# Designing a minibinder against a DUF86 domain-containing protein

The target is a DUF86 domain-containing protein from Cyanobacteriota.

Target sequence: MQRDKEYILDILEAARKICNYTDGVTFKEFCANEEKQDAVIRRITIIGEATKRLSAEFRQNYPQIEWQEVAGMRDVVVHDYNRVNVRMVWDVVQQDIPQLMSVLTSLEE

Starting binder sequence: GEVQRQVRRALRELIEELRRMGAPELAAQLAEVGEAEVIDMDSVNYMSQLALFAYRSGEISSEAYEYARERLREIAQRLENQ

Predicted starting complex, target first:
Amino acid sequence: MQRDKEYILDILEAARKICNYTDGVTFKEFCANEEKQDAVIRRITIIGEATKRLSAEFRQNYPQIEWQEVAGMRDVVVHDYNRVNVRMVWDVVQQDIPQLMSVLTSLEE
Amino acid sequence: GEVQRQVRRALRELIEELRRMGAPELAAQLAEVGEAEVIDMDSVNYMSQLALFAYRSGEISSEAYEYARERLREIAQRLENQ
């Protein structure tokens, strides 16, 4: 409950950093920039781990978020068998991060 | 145990239905995840992202995606209840 709020703040901080790292960046530029890819992946990992620590009660109160998809972000981007899939990382940045921030920003108040 | 048997049955049914719904590539990916000795919450979370990416890339229909989402939620619930 109080710990859920701390995890949400961690998620939002990581998401904001991802947005800052990728502001004005095209997919082609992202593919060519390994350092930026690594920085984004680190923040996605933080989001996935913090999400796994959210209580079931909190998650049930926000059914508009598909929490398994959020928690799975880290596993997709670093799955050793398939190697890092830069297109999937980009998809998370472009589609998942803004939706997550939209819902969770209302909870920062 | 009993939860693992229930989860594996549910996953098998999901994979079979995805094949019938015209999503054989996603079904194959989920079958590969299901080869693990233990299906845990990390497995379910990974499969959920695979389904989402398949939908966003145009590989599967919205119907197949919604079906997979709901079945994976049920599996997750069973894992959380053990």

Every structure and binding effect described here is a computed prediction, and none has been measured.

## Helix 4 and the middle of helix 3

We begin with R to Q at position 73 of the binder, and predicted affinity falls sharply. In the starting design, R73 reaches from helix 4 to form a salt bridge with the target's E66. Glutamine is shorter and neutral, so it cannot supply that charge pair, and the mutant has no reliable bound model.

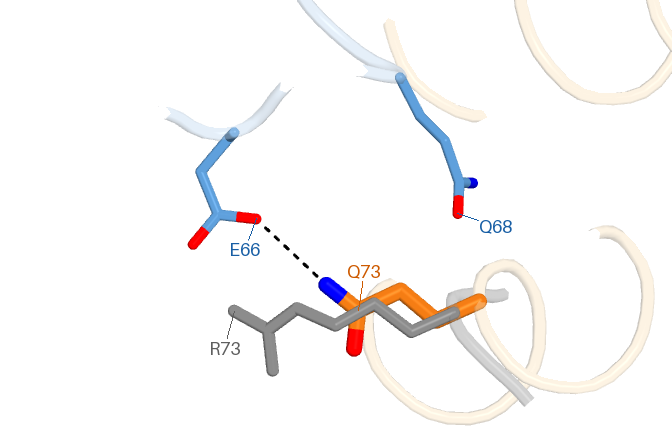
R to Q at position 73 beside target E66 and Q68, with the old side chain gray, the new one orange and target residues blue. The close-ups each come from a single predicted structure, whose polar contacts are dashed; the discussion ignores those that don't recur across predictions.

Now take Y to F at position 46, on helix 3. The modelled interaction gets much weaker. The tyrosine rests against target D75, V76 and H79, whereas the phenylalanine mutant cannot be placed with confidence. Only a hydroxyl separates them, which suggests that a polar tip matters here.

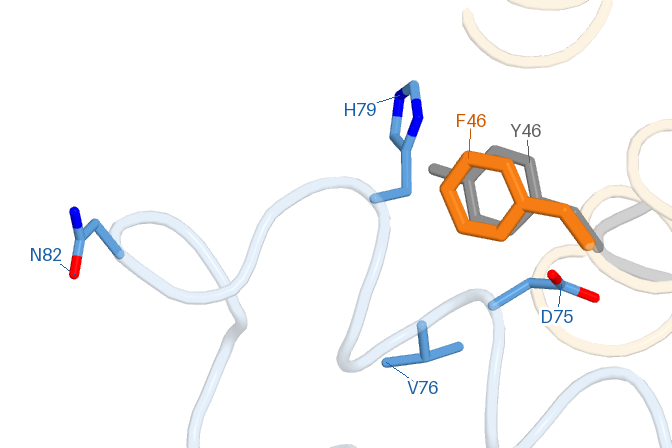
Y to F at position 46, with target D75, V76, H79 and N82.

With N to D at position 45, predicted affinity holds steady. The aspartate keeps asparagine's contact with target A71 and adds a salt bridge to target K52, but it also sits near the like-charged D75. Meanwhile, binder F53 and R56 lose touch with target D91. The gains and losses may cancel, and we keep the starting design.

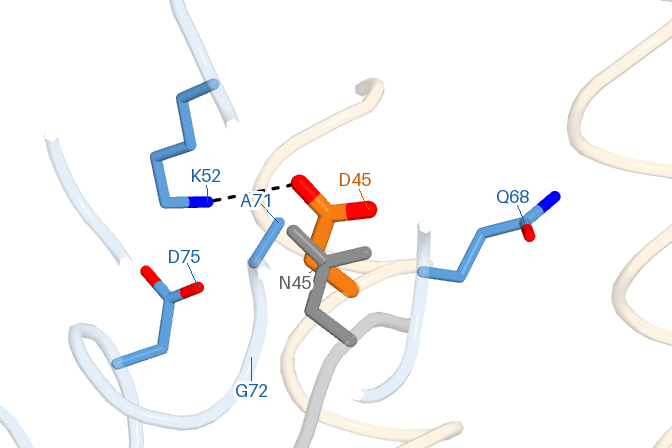
N to D at position 45, with target K52, A71 and D75.

Swapping R to M at position 73 brings a steep drop in predicted affinity. Methionine is long and flexible but has no charge to offer target E66, and no convincing complex emerges. Length alone seems unable to replace the salt bridge.

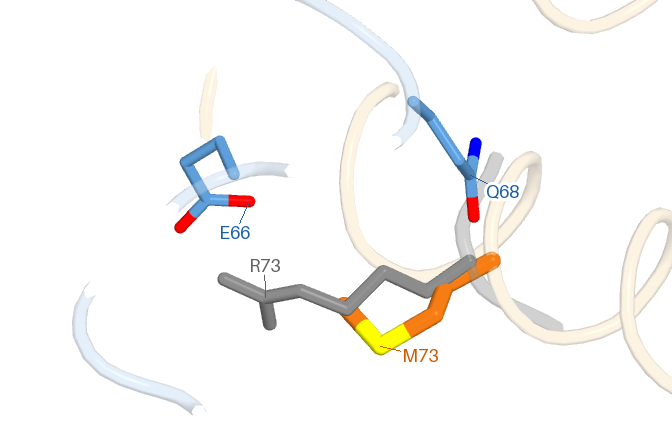
R to M at position 73, with target E66 and Q68.

Next comes Y to K at position 46, and the modelled interaction gets stronger. Lysine still lies against target D75 and V76, though it gives up H79. Binder L50 now touches V76, while binder Q49 loses a hydrogen bond to the backbone of target E69. A positive tip plausibly suits the acidic D75, although no salt bridge appears. This mutant becomes the current lead.

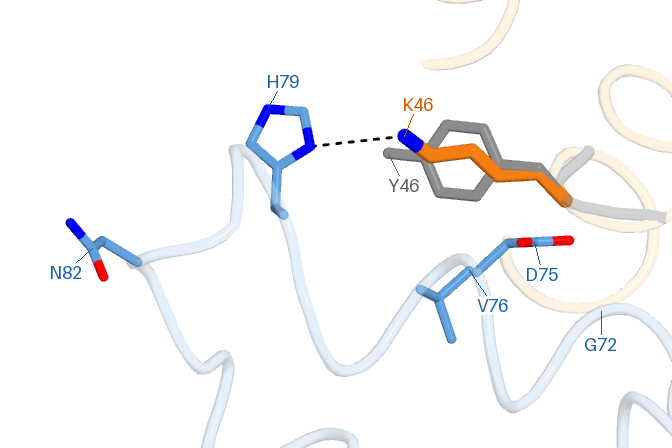
Y to K at position 46, with target D75, V76 and H79.

Further along helix 3, F to Y at position 53 lowers predicted affinity. Phenylalanine contacts target R87, M88 and D91; tyrosine instead touches V76 and hydrogen-bonds to D96. Binder R56 gains a hydrogen bond to target Q95 but loses its salt bridge to D91, and binder S48 and Q49 lose hydrogen bonds to target Q68 and D96, respectively. The added hydroxyl seems to unsettle its neighbours, so F53 stays.

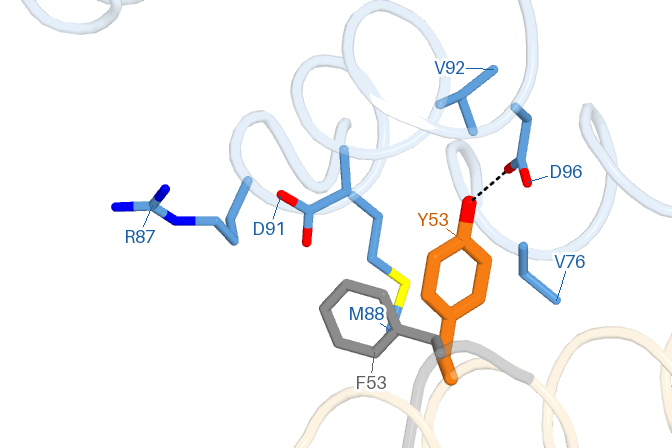
F to Y at position 53, with target V76, R87, M88, D91 and D96.

## The N-terminus and the contacts around target D75 and E69

At the tip of the chain, G to S at position 1 leaves predicted affinity essentially unchanged. Neither residue makes lasting contact with the target, and the current lead stands.

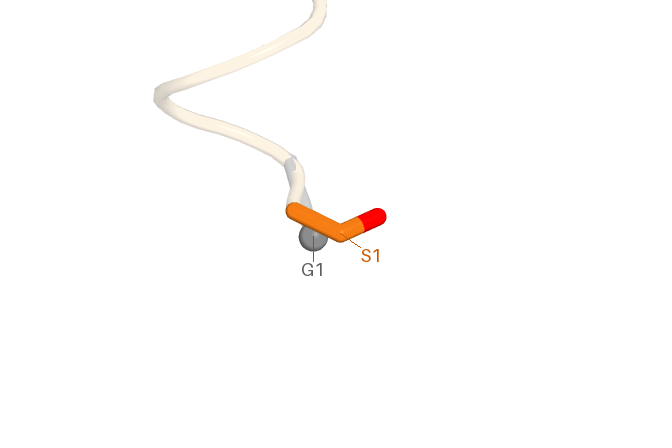
G to S at position 1, with no target residue close enough to draw.

What about K to I at position 46? The modelled interaction weakens drastically. Where lysine lay along target D75 and V76, isoleucine leaves us without a trustworthy complex. Both purely hydrophobic side chains tried here fare badly, so the site probably prefers a long one with a polar end.

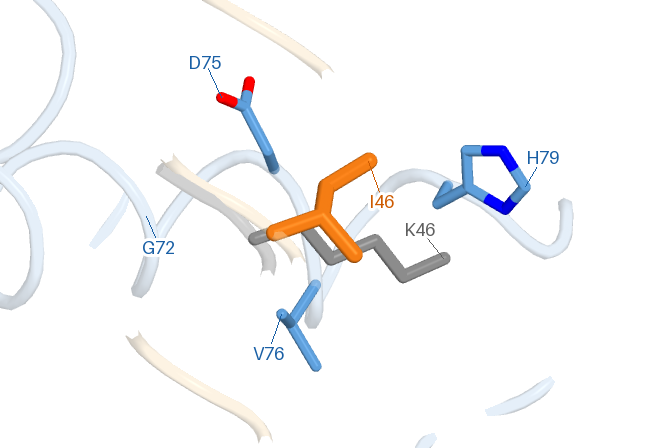
K to I at position 46, with target G72, D75, V76 and H79.

On helix 4, Y to I at position 65 makes little difference to predicted affinity. The tyrosine's hydrogen bond to target E69 disappears, as does the salt bridge from binder R69 to target E66. Those two links appear dispensable in this setting, but the swap offers no gain and we leave it behind.

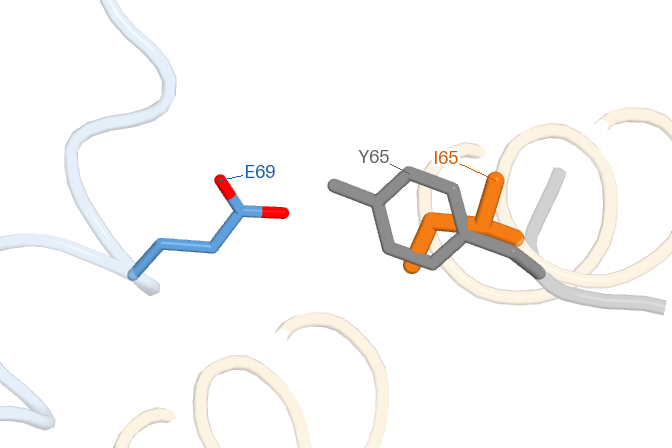
Y to I at position 65, with target E69.

For R to S at position 73, predicted affinity plunges. Serine has neither the reach nor the charge to pair with target E66, and the binder finds no dependable placement. Glutamine, methionine and serine differ in size and polarity, so the missing positive charge is the likeliest common cause.

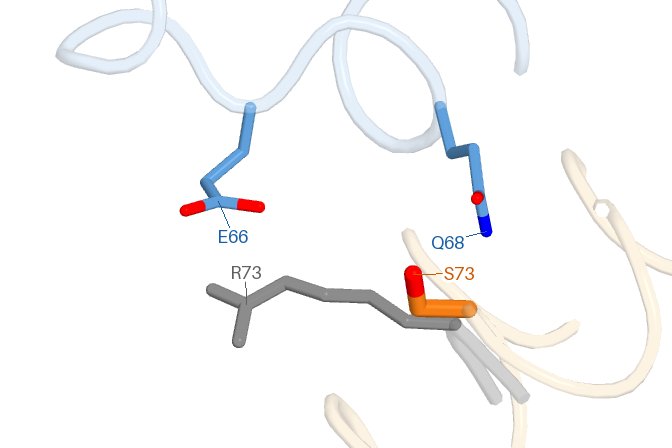
R to S at position 73, with target E66 and Q68.

## The start of helix 3 and the surface facing target Q68

With S to E at position 43, predicted affinity rises. Neither side chain makes a persistent contact with the target, so the contacts do not explain this. Glutamate might stabilize the start of helix 3, but that is conjecture. E43 joins K46 in the current lead.

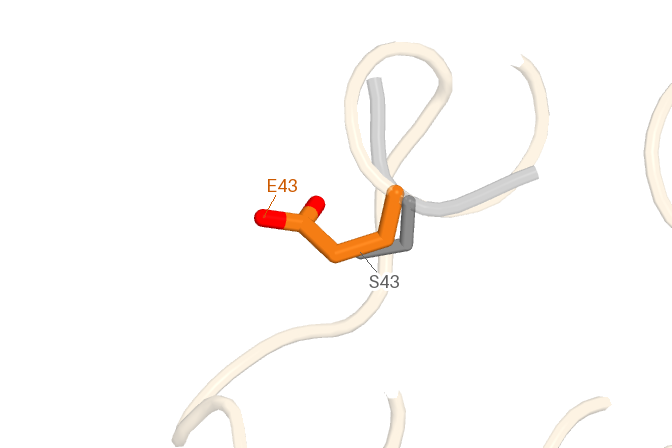
S to E at position 43, with no target residue close enough to draw.

Then we have A to G at position 76, on helix 4, and the modelled interaction strengthens. Both residues only graze target Q68. What changes lies elsewhere: binder M41 now contacts Q68, and binder Q49 regains its hydrogen bond to the backbone of target E69. Removing the methyl group may let the surfaces settle differently, though any such benefit could depend on the neighbours. We carry G76 forward.

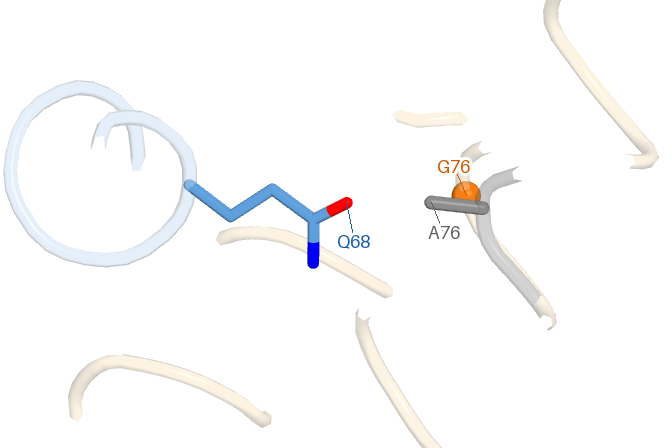
A to G at position 76, with target Q68.

The swap S to Q at position 48 makes the modelled interaction far weaker. Serine fits against target Q68 and E69 and hydrogen-bonds to Q68. Glutamine can form hydrogen bonds too, yet this mutant yields no credible bound structure. The space is probably too tight for it.

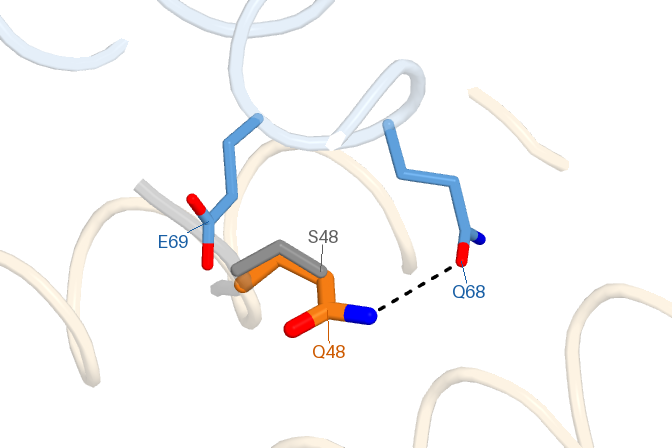
S to Q at position 48, with target Q68 and E69.

## Helix 3 across target G72, V76 and D96

Consider R to K at position 56: predicted affinity falls a long way. Arginine bridges both D91 and D96 of the target and leans on Q95, while lysine keeps only D96 and Q95. Binder Q49 also exchanges its hydrogen bond to the target's E69 backbone for contact with M73. Arginine's broad, forked head probably suits this acidic patch better. The D91 bridge is unlikely to be the whole story, since the D45 mutant loses it at no evident cost.

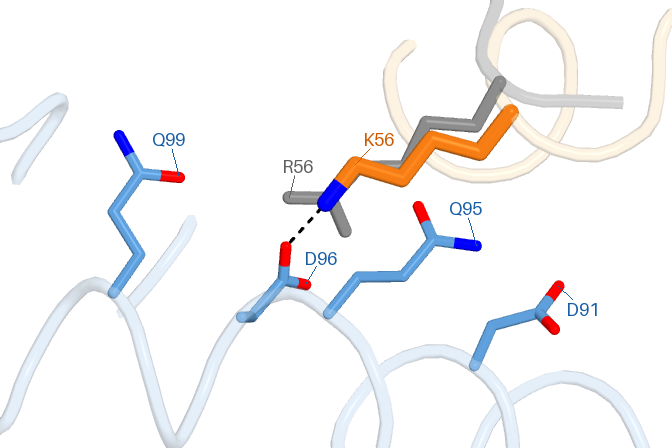
R to K at position 56, with target D91, Q95 and D96.

Now Q to A at position 49, and predicted affinity rises sharply. Glutamine hydrogen-bonds to target D96 and the E69 backbone; alanine surrenders both bonds and keeps the packing against G72 and V76. Look at binder F53, which leaves target R87 and gains V76, V77 and V92. Binder K46 loses V76, and binder D42 no longer sits close to the like-charged target D75. The smaller side chain seems to let the phenyl ring nestle among hydrophobic residues, outweighing the lost bonds. This mutant is now the current lead.

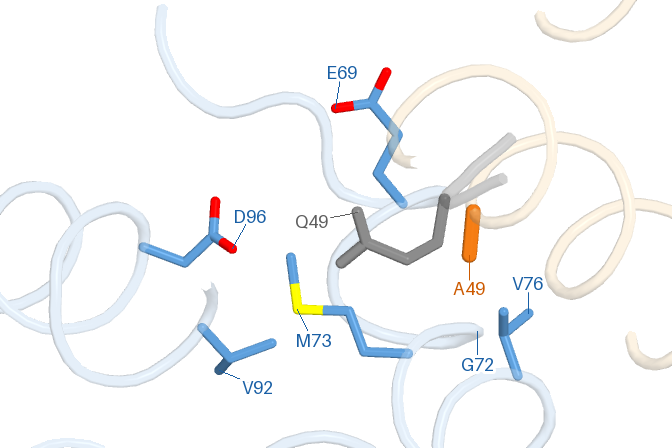
Q to A at position 49, with target E69, G72, V76 and D96.

## Around target Q68 and A71

Reversing an earlier swap, G to A at position 76 leaves the modelled interaction about as strong as before. Either residue just brushes target Q68. Binder M41 and N45 lose their contacts with Q68, while binder R69 gains a salt bridge to target E69. Glycine's earlier advantage is not apparent with A49 in place, but the current lead keeps it.

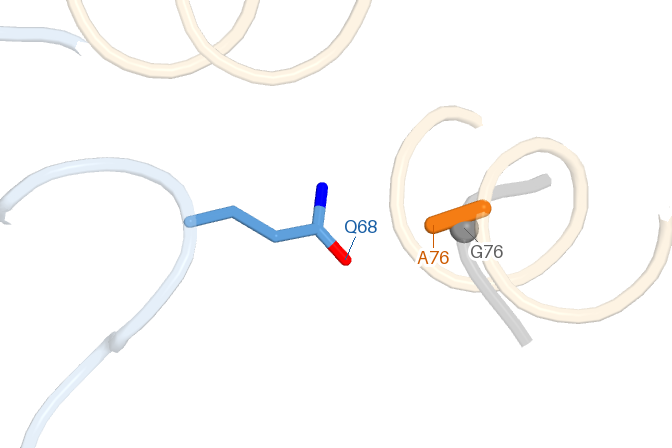
G to A at position 76, with target Q68.

With N to Y at position 45, predicted affinity hardly moves. The ring retains asparagine's contacts with target Q68 and A71 and extends to K52. Binder Y65 packs against target E69, and binder M41 loses Q68. The position appears to have room for varied side chains without rewarding them, so N45 stays.

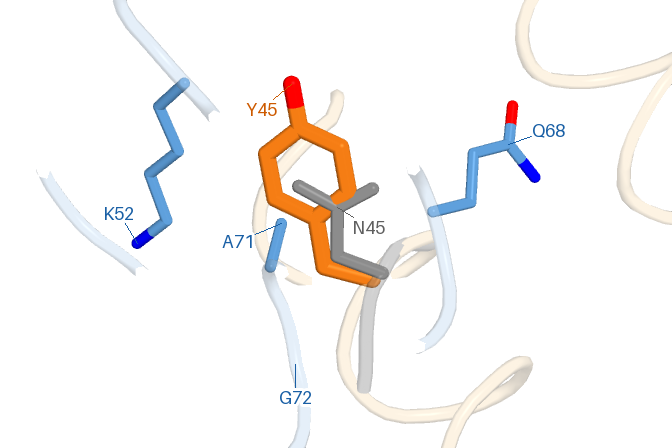
N to Y at position 45, with target K52, Q68 and A71.

## What this target wants from a binder

The best design overall carries four swaps: S to E at position 43, Y to K at position 46, Q to A at position 49 and A to G at position 76. Its predicted affinity is far higher than the starting design's, and its interface is modelled with confidence.

Final binder sequence: GEVQRQVRRALRELIEELRRMGAPELAAQLAEVGEAEVIDMDEVNKMSALALFAYRSGEISSEAYEYARERLREIGQRLENQ

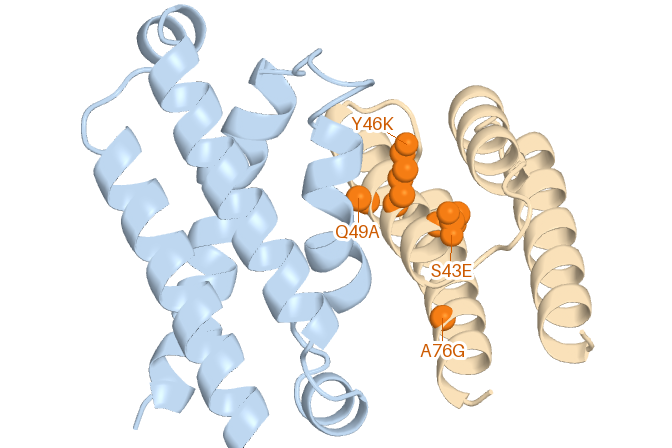
The whole final complex, with the target pale blue, the binder pale orange and the side chains that differ from the start as orange spheres.

The predictions favor a close-fitting helix 3. That means a small serine at 48 against target Q68 and E69, an alanine at 49 against target G72 and V76, and a phenylalanine at 53 among target V76, V77, M88 and V92.

Around that core, they favor basic residues facing the target's acids: arginine at 73 for E66, arginine at 56 by D96 and Q95, and lysine at 46 beside D75. Salt bridges from binder D42 to target K52 and binder E80 to target R59 are also present, but untested. Glutamate at 43 helps for unclear reasons, while positions 1, 45 and 65 tolerate the swaps tried, and 76 accepts glycine or alanine in the final design.

By these predictions, the things to avoid are a neutral residue at 73, lysine at 56, a purely hydrophobic side chain at 46, a hydroxyl on the ring at 53, and the bulk of glutamine at 48 or 49.